Variants of a nanobody against a UrcA family protein

Our starting design is a nanobody that lays its CDR3 along a strand of the target, a UrcA family protein from Pseudomonadota, and rests its CDR2 against a helix. The structures, and the outcomes drawn from comparing them, are all computed rather than measured.

Here is the target: MILSLILAFAVQEAPQDELNIEVVGRRLAAISATVSQGAGGKLGCALSETSGYAKLDEQLCRTATACVRKGARDSAGVKACIDKRKPALLADFKRSWRTGQ

And here is the nanobody, numbered sequentially rather than by an antibody scheme: EVQLVESGGGLVQAGGSLRLFCAASGFTVSDYIMSWLRQAPGKRREWVALISASGSTYYADSVKDRFTISRDNAKNTVSLQMNSLKPEDTAIYFCARAKRYRFNYDPEDYEYWGQGTQVTVSS

Computed backbone of the complex, before any changes:
Amino acid sequence: MILSLILAFAVQEAPQDELNIEVVGRRLAAISATVSQGAGGKLGCALSETSGYAKLDEQLCRTATACVRKGARDSAGVKACIDKRKPALLADFKRSWRTGQ
Amino acid sequence: EVQLVESGGGLVQAGGSLRLFCAASGFTVSDYIMSWLRQAPGKRREWVALISASGSTYYADSVKDRFTISRDNAKNTVSLQMNSLKPEDTAIYFCARAKRYRFNYDPEDYEYWGQGTQVTVSS
Repeated sequence: MILSLILAFAVQEAPQDELNIEVVGRRLAAISATVSQGAGGKLGCALSETSGYAKLDEQLCRTATACVRKGARDSAGVKACIDKRKPALLADFKRSWRTGQ
Repeated sequence: EVQLVESGGGLVQAGGSLRLFCAASGFTVSDYIMSWLRQAPGKRREWVALISASGSTYYADSVKDRFTISRDNAKNTVSLQMNSLKPEDTAIYFCARAKRYRFNYDPEDYEYWGQGTQVTVSS
């Protein structure tokens, strides 16, 4: 069972949608992605845990494999590339949450 | 219990078409990455097509533009439409569910498998 980590961001009572977005943001910040090369040279991705939303998990993995394709050559470079893009992923999730949840 | 049951295999002439079906029970297909893999005689099992939980589709280069993976969430099924079939497509086709949090193409990243359905393409 995934524990909620909502306490670090909440300073006041928030609507349910904002509380859910804060929990997702904390999970996204904590998730690590491992990129590996499978048979045939295609890049795969494994996440350390779920964000709670399949679309966001997929986008994180697409970001991770794109980072490797763009030339990140070691694990530190891959991590830096992924971490730089996590805020944009959360922003895209917030937009889809407001329009499609 | 999780079950995957493939159907729709058969014998078809080169250039022909065939549609495979995968009926899933014990879980919701739209919550997982689902794939078709195949194994030709004497060869390793290889990934063919993938549909992600979000509905995005991906294909091996050898089948791109000829095969279409799709999902019917109401019937909890995954399908593979195979057009312009070649003798090289002859194989046992397996439906498989990926391990959670894996966007991968290798067989070791799939945890549940059907029994397979034979596709034979004659010249």

The binder's Tyr101 and Phe103 make backbone hydrogen bonds with the target's Leu47 and Cys45. Its Trp47 and Tyr105 lean on target Lys42, while Ser52 and Ser54 reach target Glu58 on the helix. Each trial mutates the best design so far, which we call the baseline, and mutations always refer to the binder.

We begin with S52T, S54A and Y105F. Both serines hydrogen-bond to target Glu58, and the tyrosine touches target Lys42. Predicted affinity after these mutations stands below that of the baseline. No reliable pose emerges, so we can only suspect the unreplaced loss of a hydroxyl beside Glu58.

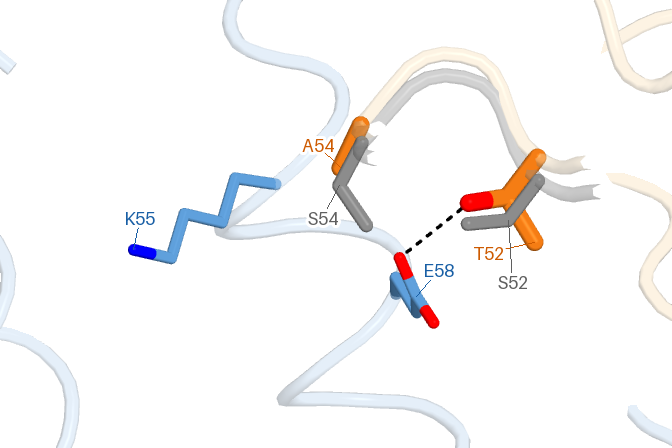
S54A and S52T beside target Lys55 and Glu58, with old side chains gray, new ones orange and target residues blue. Dashes in these pictures mark polar contacts in a single prediction; the text counts only contacts that most of the models share.

Next come S52R, S56G and Y105R. Binder Ser52 bonds to target Glu58, Ser56 grazes it, and Tyr105 meets target Lys42. Once these are introduced, the nanobody is predicted to bind far more weakly. It cannot be placed with confidence; perhaps the long arginines fit badly, one of them beside a positive lysine.

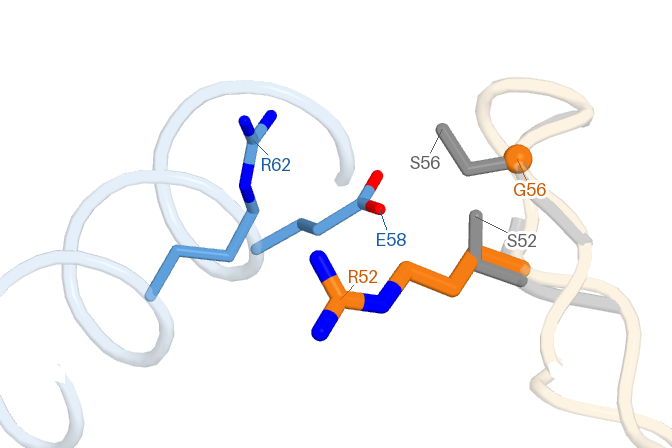
S52R and S56G, laid onto the baseline pose, near target Glu58 and Arg62.

Now consider Y58D, Y101L and D106T. Binder Tyr58 brushes target Arg62, Tyr101 lies against target Leu47, Glu49 and Thr50, and Asp106 hydrogen-bonds to the backbone of target Ala39. Modelled binding improves, and all three are carried forward. Binder Asp58 forms a salt bridge with target Lys42, Leu101 keeps the tyrosine's contacts, and Thr106 lets go. Binder Phe103 also gains packing against target Leu47 and Asp57. The charge pair plausibly helps, though this trial doesn't isolate it.

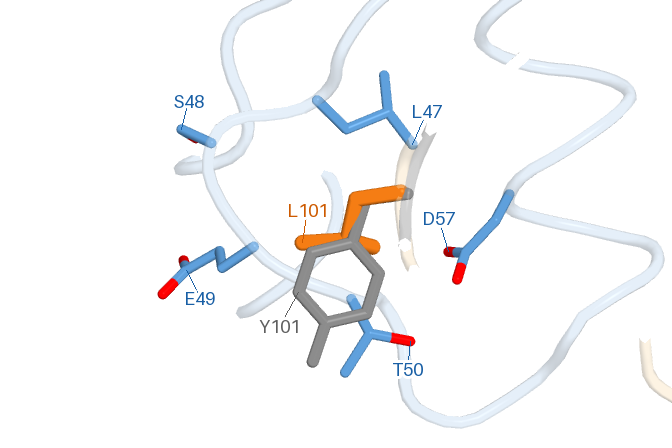
Y101L against target Leu47, Glu49 and Thr50.

Take S54A, F103Y and Y105F. Binder Ser54 bonds to target Glu58, Phe103 nestles among target Leu47, Asp57, Glu58 and Cys61, and Tyr105 covers target Lys42 and Leu43. Expected affinity afterwards stands far below the baseline's. Without a dependable pose, one guess is that the space around position 103 cannot accommodate an added hydroxyl.

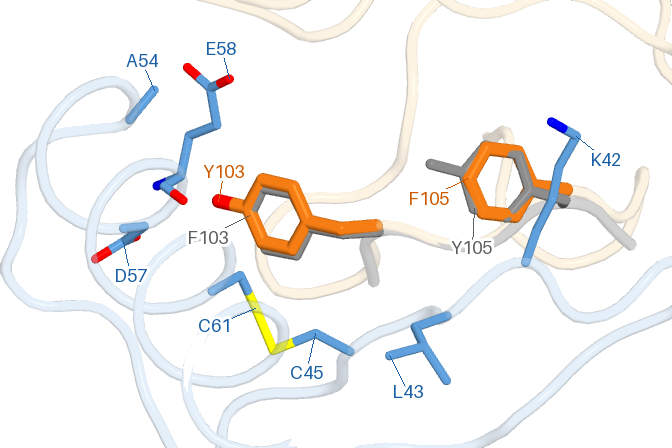
F103Y and Y105F among target Lys42, Leu43, Asp57, Glu58 and Cys61.

The following trial combines D58S, L101Y and F103R, at residues that respectively pair with target Lys42, lie along target Leu47 and press into the helix. With these in place, the nanobody becomes a much weaker binder in the prediction. Its pose is uncertain, but removing a salt bridge and putting a charge where a phenyl ring packed could both be costly.

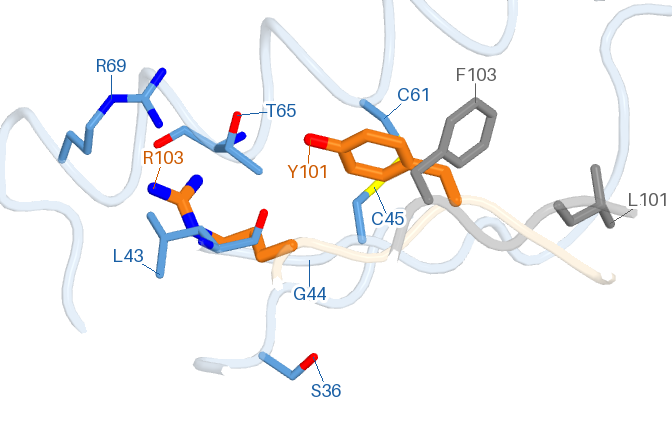
L101Y and F103R, laid onto the baseline pose, with target Leu43, Cys45 and Cys61.

Then we have T106D alone, where the threonine has no lasting contact with the target. Computed binding improves over the baseline, and we keep the mutation. The aspartate regains the hydrogen bond to target Ala39, probably because a short carboxylate is well placed to accept it from the backbone. So the earlier trio seems to have succeeded despite D106T.

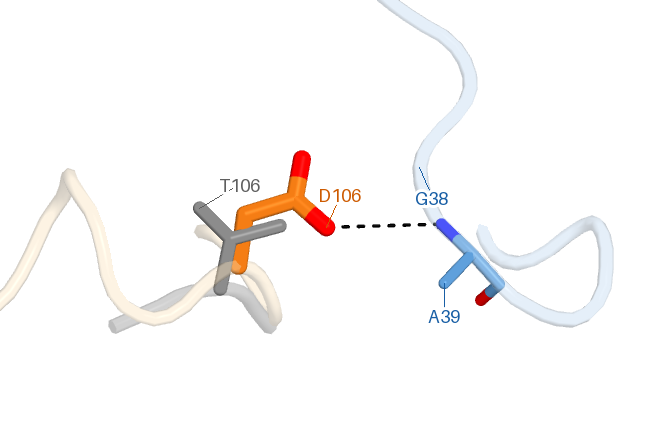
T106D beside target Gly38 and Ala39.

What about S52T, A53W and L101Y? Binder Ser52 bonds to target Glu58, Ala53 skims the helix, and Leu101 touches target Leu47, Glu49 and Thr50. Predicted affinity falls below the baseline's. Thr52 keeps its bond, Tyr101 matches the leucine's contacts, and Trp53 packs against target Ala54, Asp57 and Glu58. However, binder Phe103 loses its packing with target Cys45 and Leu47, so the added bulk may shift it.

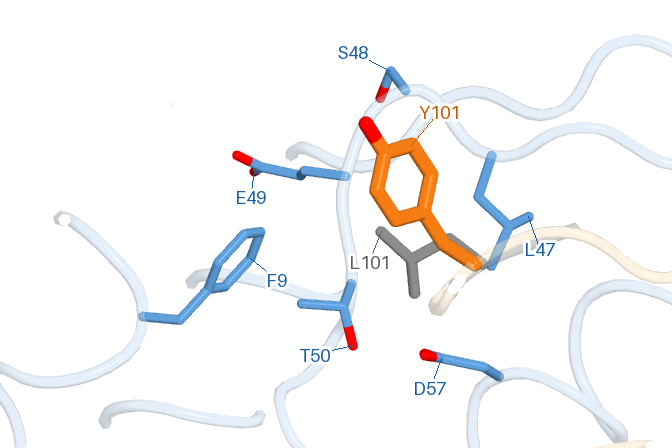
L101Y near target Leu47, Glu49 and Thr50, with the old binder laid onto the new pose.

We turn to I33N, S52T and Y105F. Binder Ile33, in CDR1, makes no steady contact, Ser52 bonds to target Glu58, and Tyr105 covers target Lys42 and Leu43. Once these are introduced, the nanobody is predicted to bind more tightly, and this becomes the baseline. Asn33 still has no regular partner, Thr52 both bonds to and packs against Glu58, and Phe105 extends to target Gly44. Binder Ser56 and Asn104 gain hydrogen bonds to target Glu58 and Ser36 respectively, although Phe103 loses some packing and Ser54 a backbone bond. A closer overall fit is plausible, but no single mutation can take the credit.

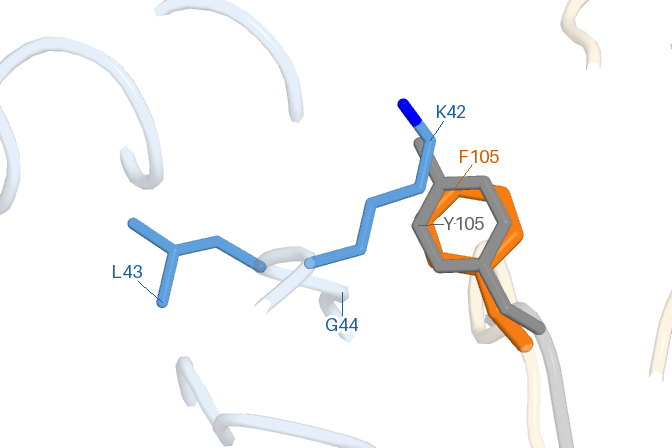
Y105F against target Lys42, Leu43 and Gly44.

Next are S54A, D58Y and N104G, at residues that bond to the target's Glu58, Lys42 and Ser36, in that order. Modelled binding holds about steady, and the baseline stays. The binder's Ala54 packs against the target's Ala54 and Lys55, while Gly104 hardly reaches the strand. Binder Tyr58 hydrogen-bonds to target Glu58, and binder Asp61 takes over the salt bridge to Lys42. These substitutes may offset the losses.

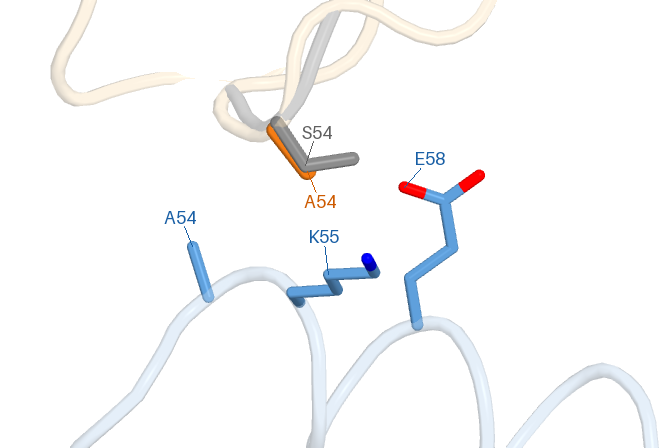
S54A beside target Ala54, Lys55 and Glu58.

Now we try Y59F, N104L and D106S. Binder Tyr59 grazes target Lys42, Asn104 bonds to target Ser36, and Asp106 to target Ala39. Computed affinity after these stands far below the baseline's. No trustworthy pose remains. Serine may be too short to replace the aspartate, and leucine's side chain cannot hydrogen-bond and may crowd the strand as glycine would not.

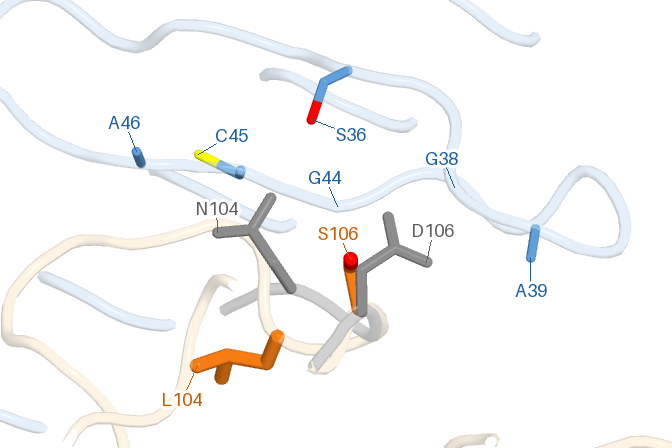
N104L and D106S, laid onto the baseline pose, near target Ser36, Ala39 and Gly44.

Consider T52A, D58M and F103M. The threonine holds target Glu58, the aspartate pairs with target Lys42, and the ring sits against target Asp57, Glu58 and Cys61. Once they are replaced, we get a far weaker predicted binder. Ala52 loses the hydrogen bond, Met58 merely brushes target Arg62, and Met103 keeps its backbone bond but no longer packs against Asp57. Losses at these separate sites probably add up.

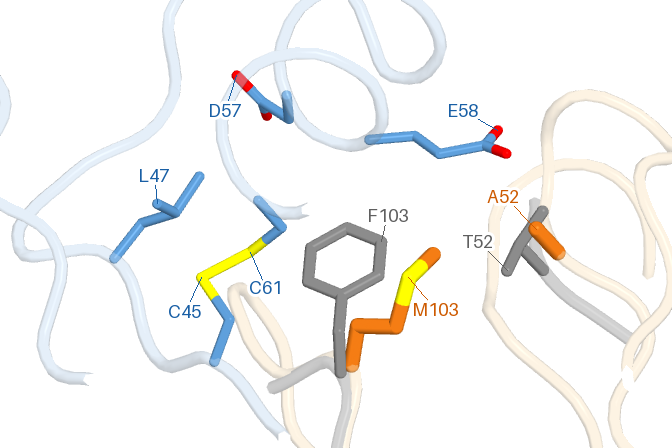
F103M and T52A with target Cys45, Asp57, Glu58 and Cys61.

Here are T52S, L101N and R102W. Binder Thr52 contacts target Glu58, Leu101 spans target Leu47, Glu49 and Thr50, and Arg102 rests on target Ala46. Expected binding deteriorates sharply. Ser52 keeps its bond without the packing, Asn101 loses Glu49, and Trp102 stays on Ala46. Binder Asp58 switches from target Lys42 to Arg62, and Asn104 from target Ser36 to the Cys45 backbone, which suggests a less favorable seating.

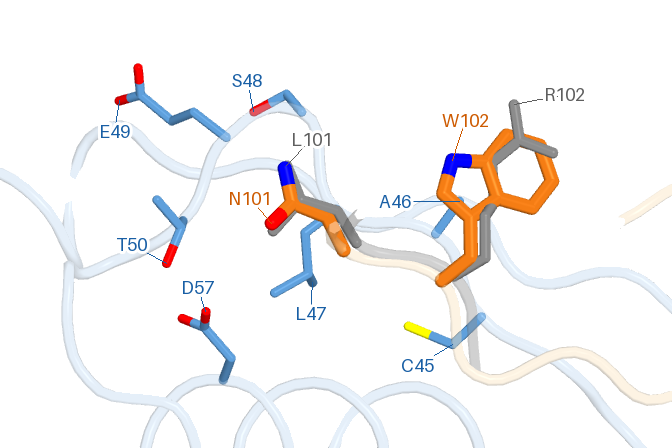
L101N and R102W along target Ala46, Leu47, Glu49 and Thr50.

We move to S56D, L101I and D106E. Binder Ser56 hydrogen-bonds to target Glu58 and Arg62, Leu101 lies along target Leu47, and Asp106 meets target Gly38 and Ala39. Predicted affinity ends up far below the baseline's. Ile101 and Glu106 preserve their contacts. Asp56 forms a salt bridge with Arg62 but also sits close to the negative Glu58, and that repulsion may outweigh the gain.

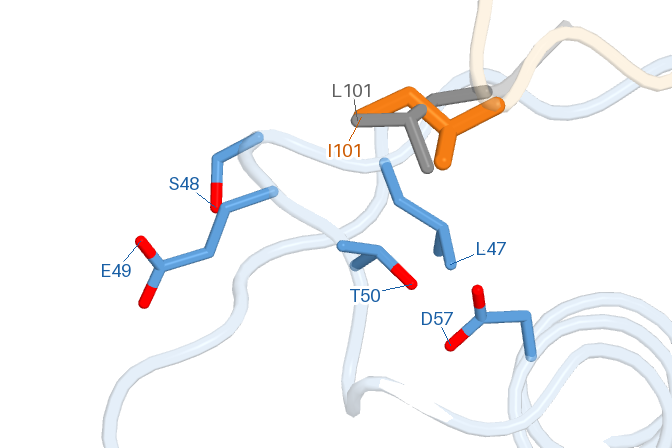
L101I against target Leu47, Glu49 and Thr50.

Another trial brings S56V, R102L and N104G. The serine bonds to target Glu58 and Arg62, the arginine touches target Ala46, and the asparagine bonds to target Ser36. With these introduced, the nanobody is modelled as a much weaker binder. Val56 only packs against Glu58, Leu102 remains on Ala46, and Gly104 just grazes target Gly44. Lost hydrogen bonds could be responsible, as could the missing arginine.

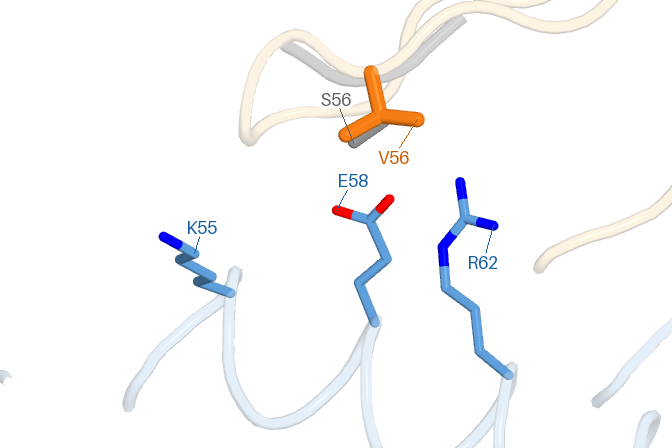
S56V near target Lys55, Glu58 and Arg62.

Now take R102L by itself, again replacing the arginine that lies on target Ala46. Computed binding deteriorates greatly, and the complex has no convincing arrangement. The arginine appears to matter, although its modest contact doesn't explain why.

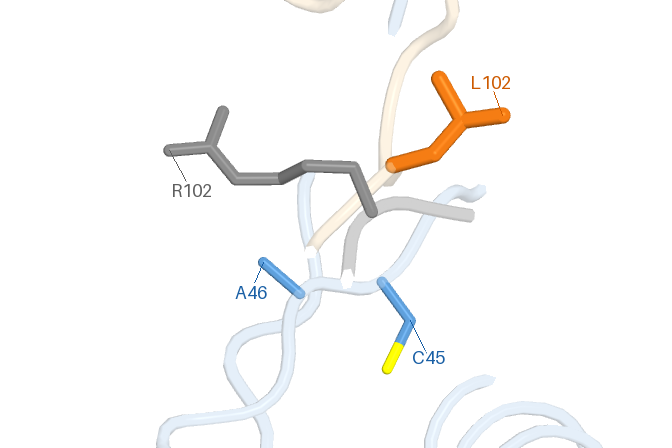
R102L, laid onto the baseline pose, beside target Cys45 and Ala46.

With D106Q, we change the aspartate that touches target Gly38 and bonds to the Ala39 backbone. Expected affinity after this mutation stands below that of the baseline. Glutamine keeps the packing but loses the hydrogen bond, suggesting that a longer, neutral amide suits this target loop less well.

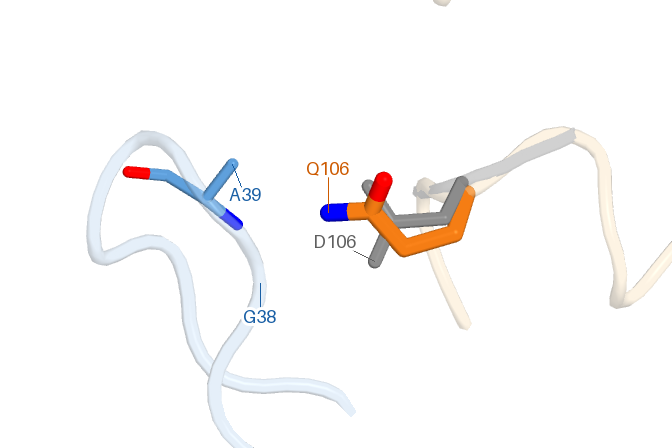
D106Q near target Gly38 and Ala39, with the old binder laid onto the new pose.

Then comes D58L, at the aspartate paired with target Lys42. Once it is introduced, the nanobody is predicted to bind far more weakly. There is no reliable pose to inspect, but leucine can offer neither aspartate's salt bridge nor the hydrogen bond that tyrosine made here, which is a likely reason.

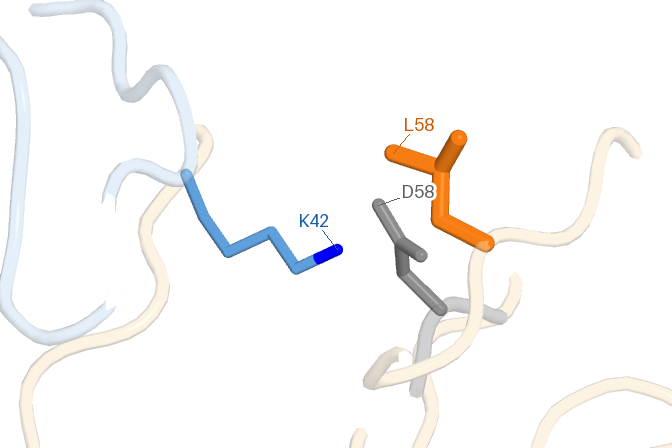
D58L beside target Lys42.

Consider R100K, L101N and R102W. Binder Arg100 skims target Thr50, Leu101 lies against target Leu47, Glu49 and Thr50, and Arg102 against target Ala46. Modelled binding deteriorates steeply versus the baseline. Lys100 makes no stable contact, Asn101 and Trp102 keep the old partners, and binder Asn104 again trades target Ser36 for the Cys45 backbone. These small shifts hardly explain the drop, though it fits the other replacements of Arg102.

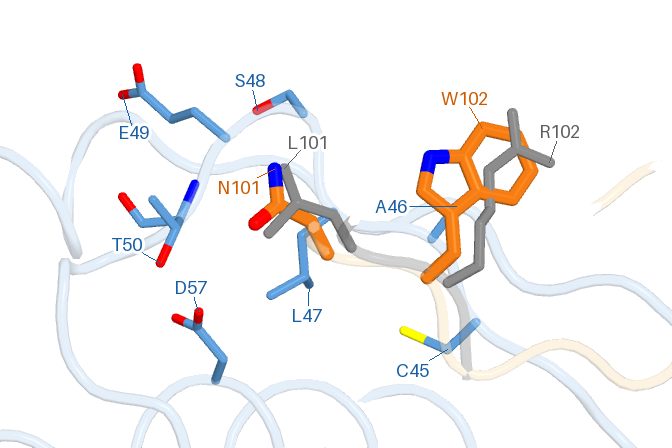
L101N and R102W with target Cys45, Ala46, Leu47 and Thr50.

The best design of the series therefore carries I33N, S52T, Y58D, Y101L and Y105F. It is predicted to bind far better than the start, with moderate confidence in the modelled interface.

Its sequence is: EVQLVESGGGLVQAGGSLRLFCAASGFTVSDYNMSWLRQAPGKRREWVALITASGSTDYADSVKDRFTISRDNAKNTVSLQMNSLKPEDTAIYFCARAKRLRFNFDPEDYEYWGQGTQVTVSS

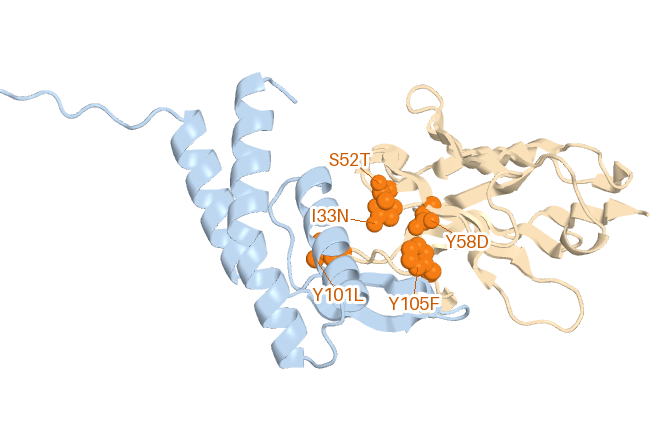
The whole final complex, with the target pale blue, the binder pale orange and side chains that differ from the start as orange spheres.

So what does this target want? Along its strand, the predictions favor a CDR3 that pairs backbone to backbone with target Cys45 and Leu47. The preferred binder has leucine at 101, arginine at 102, a phenylalanine at 103 reaching the helix, asparagine at 104 for target Ser36, and phenylalanine at 105 over target Lys42 to Gly44. At 106, they favor aspartate, bonded to the backbone of target Ala39.

In CDR2, they favor small hydroxyl side chains at binder positions 52, 54 and 56 around target Glu58, and an aspartate at binder position 58 for target Lys42, which framework Trp47 also touches. Single mutations support the binder's Asp58, Arg102 and Asp106. The other preferences rest on combined changes, and positions 54, 58 and 104 can change together without a clear predicted cost when substitute contacts appear.

The predictions argue against leucine at binder positions 58 or 102, and threonine or glutamine at 106. More tentatively, they discourage bulk at 52 or 53, a negative charge at 56 beside the target's glutamate, and any of the tested replacements for the binder's Phe103.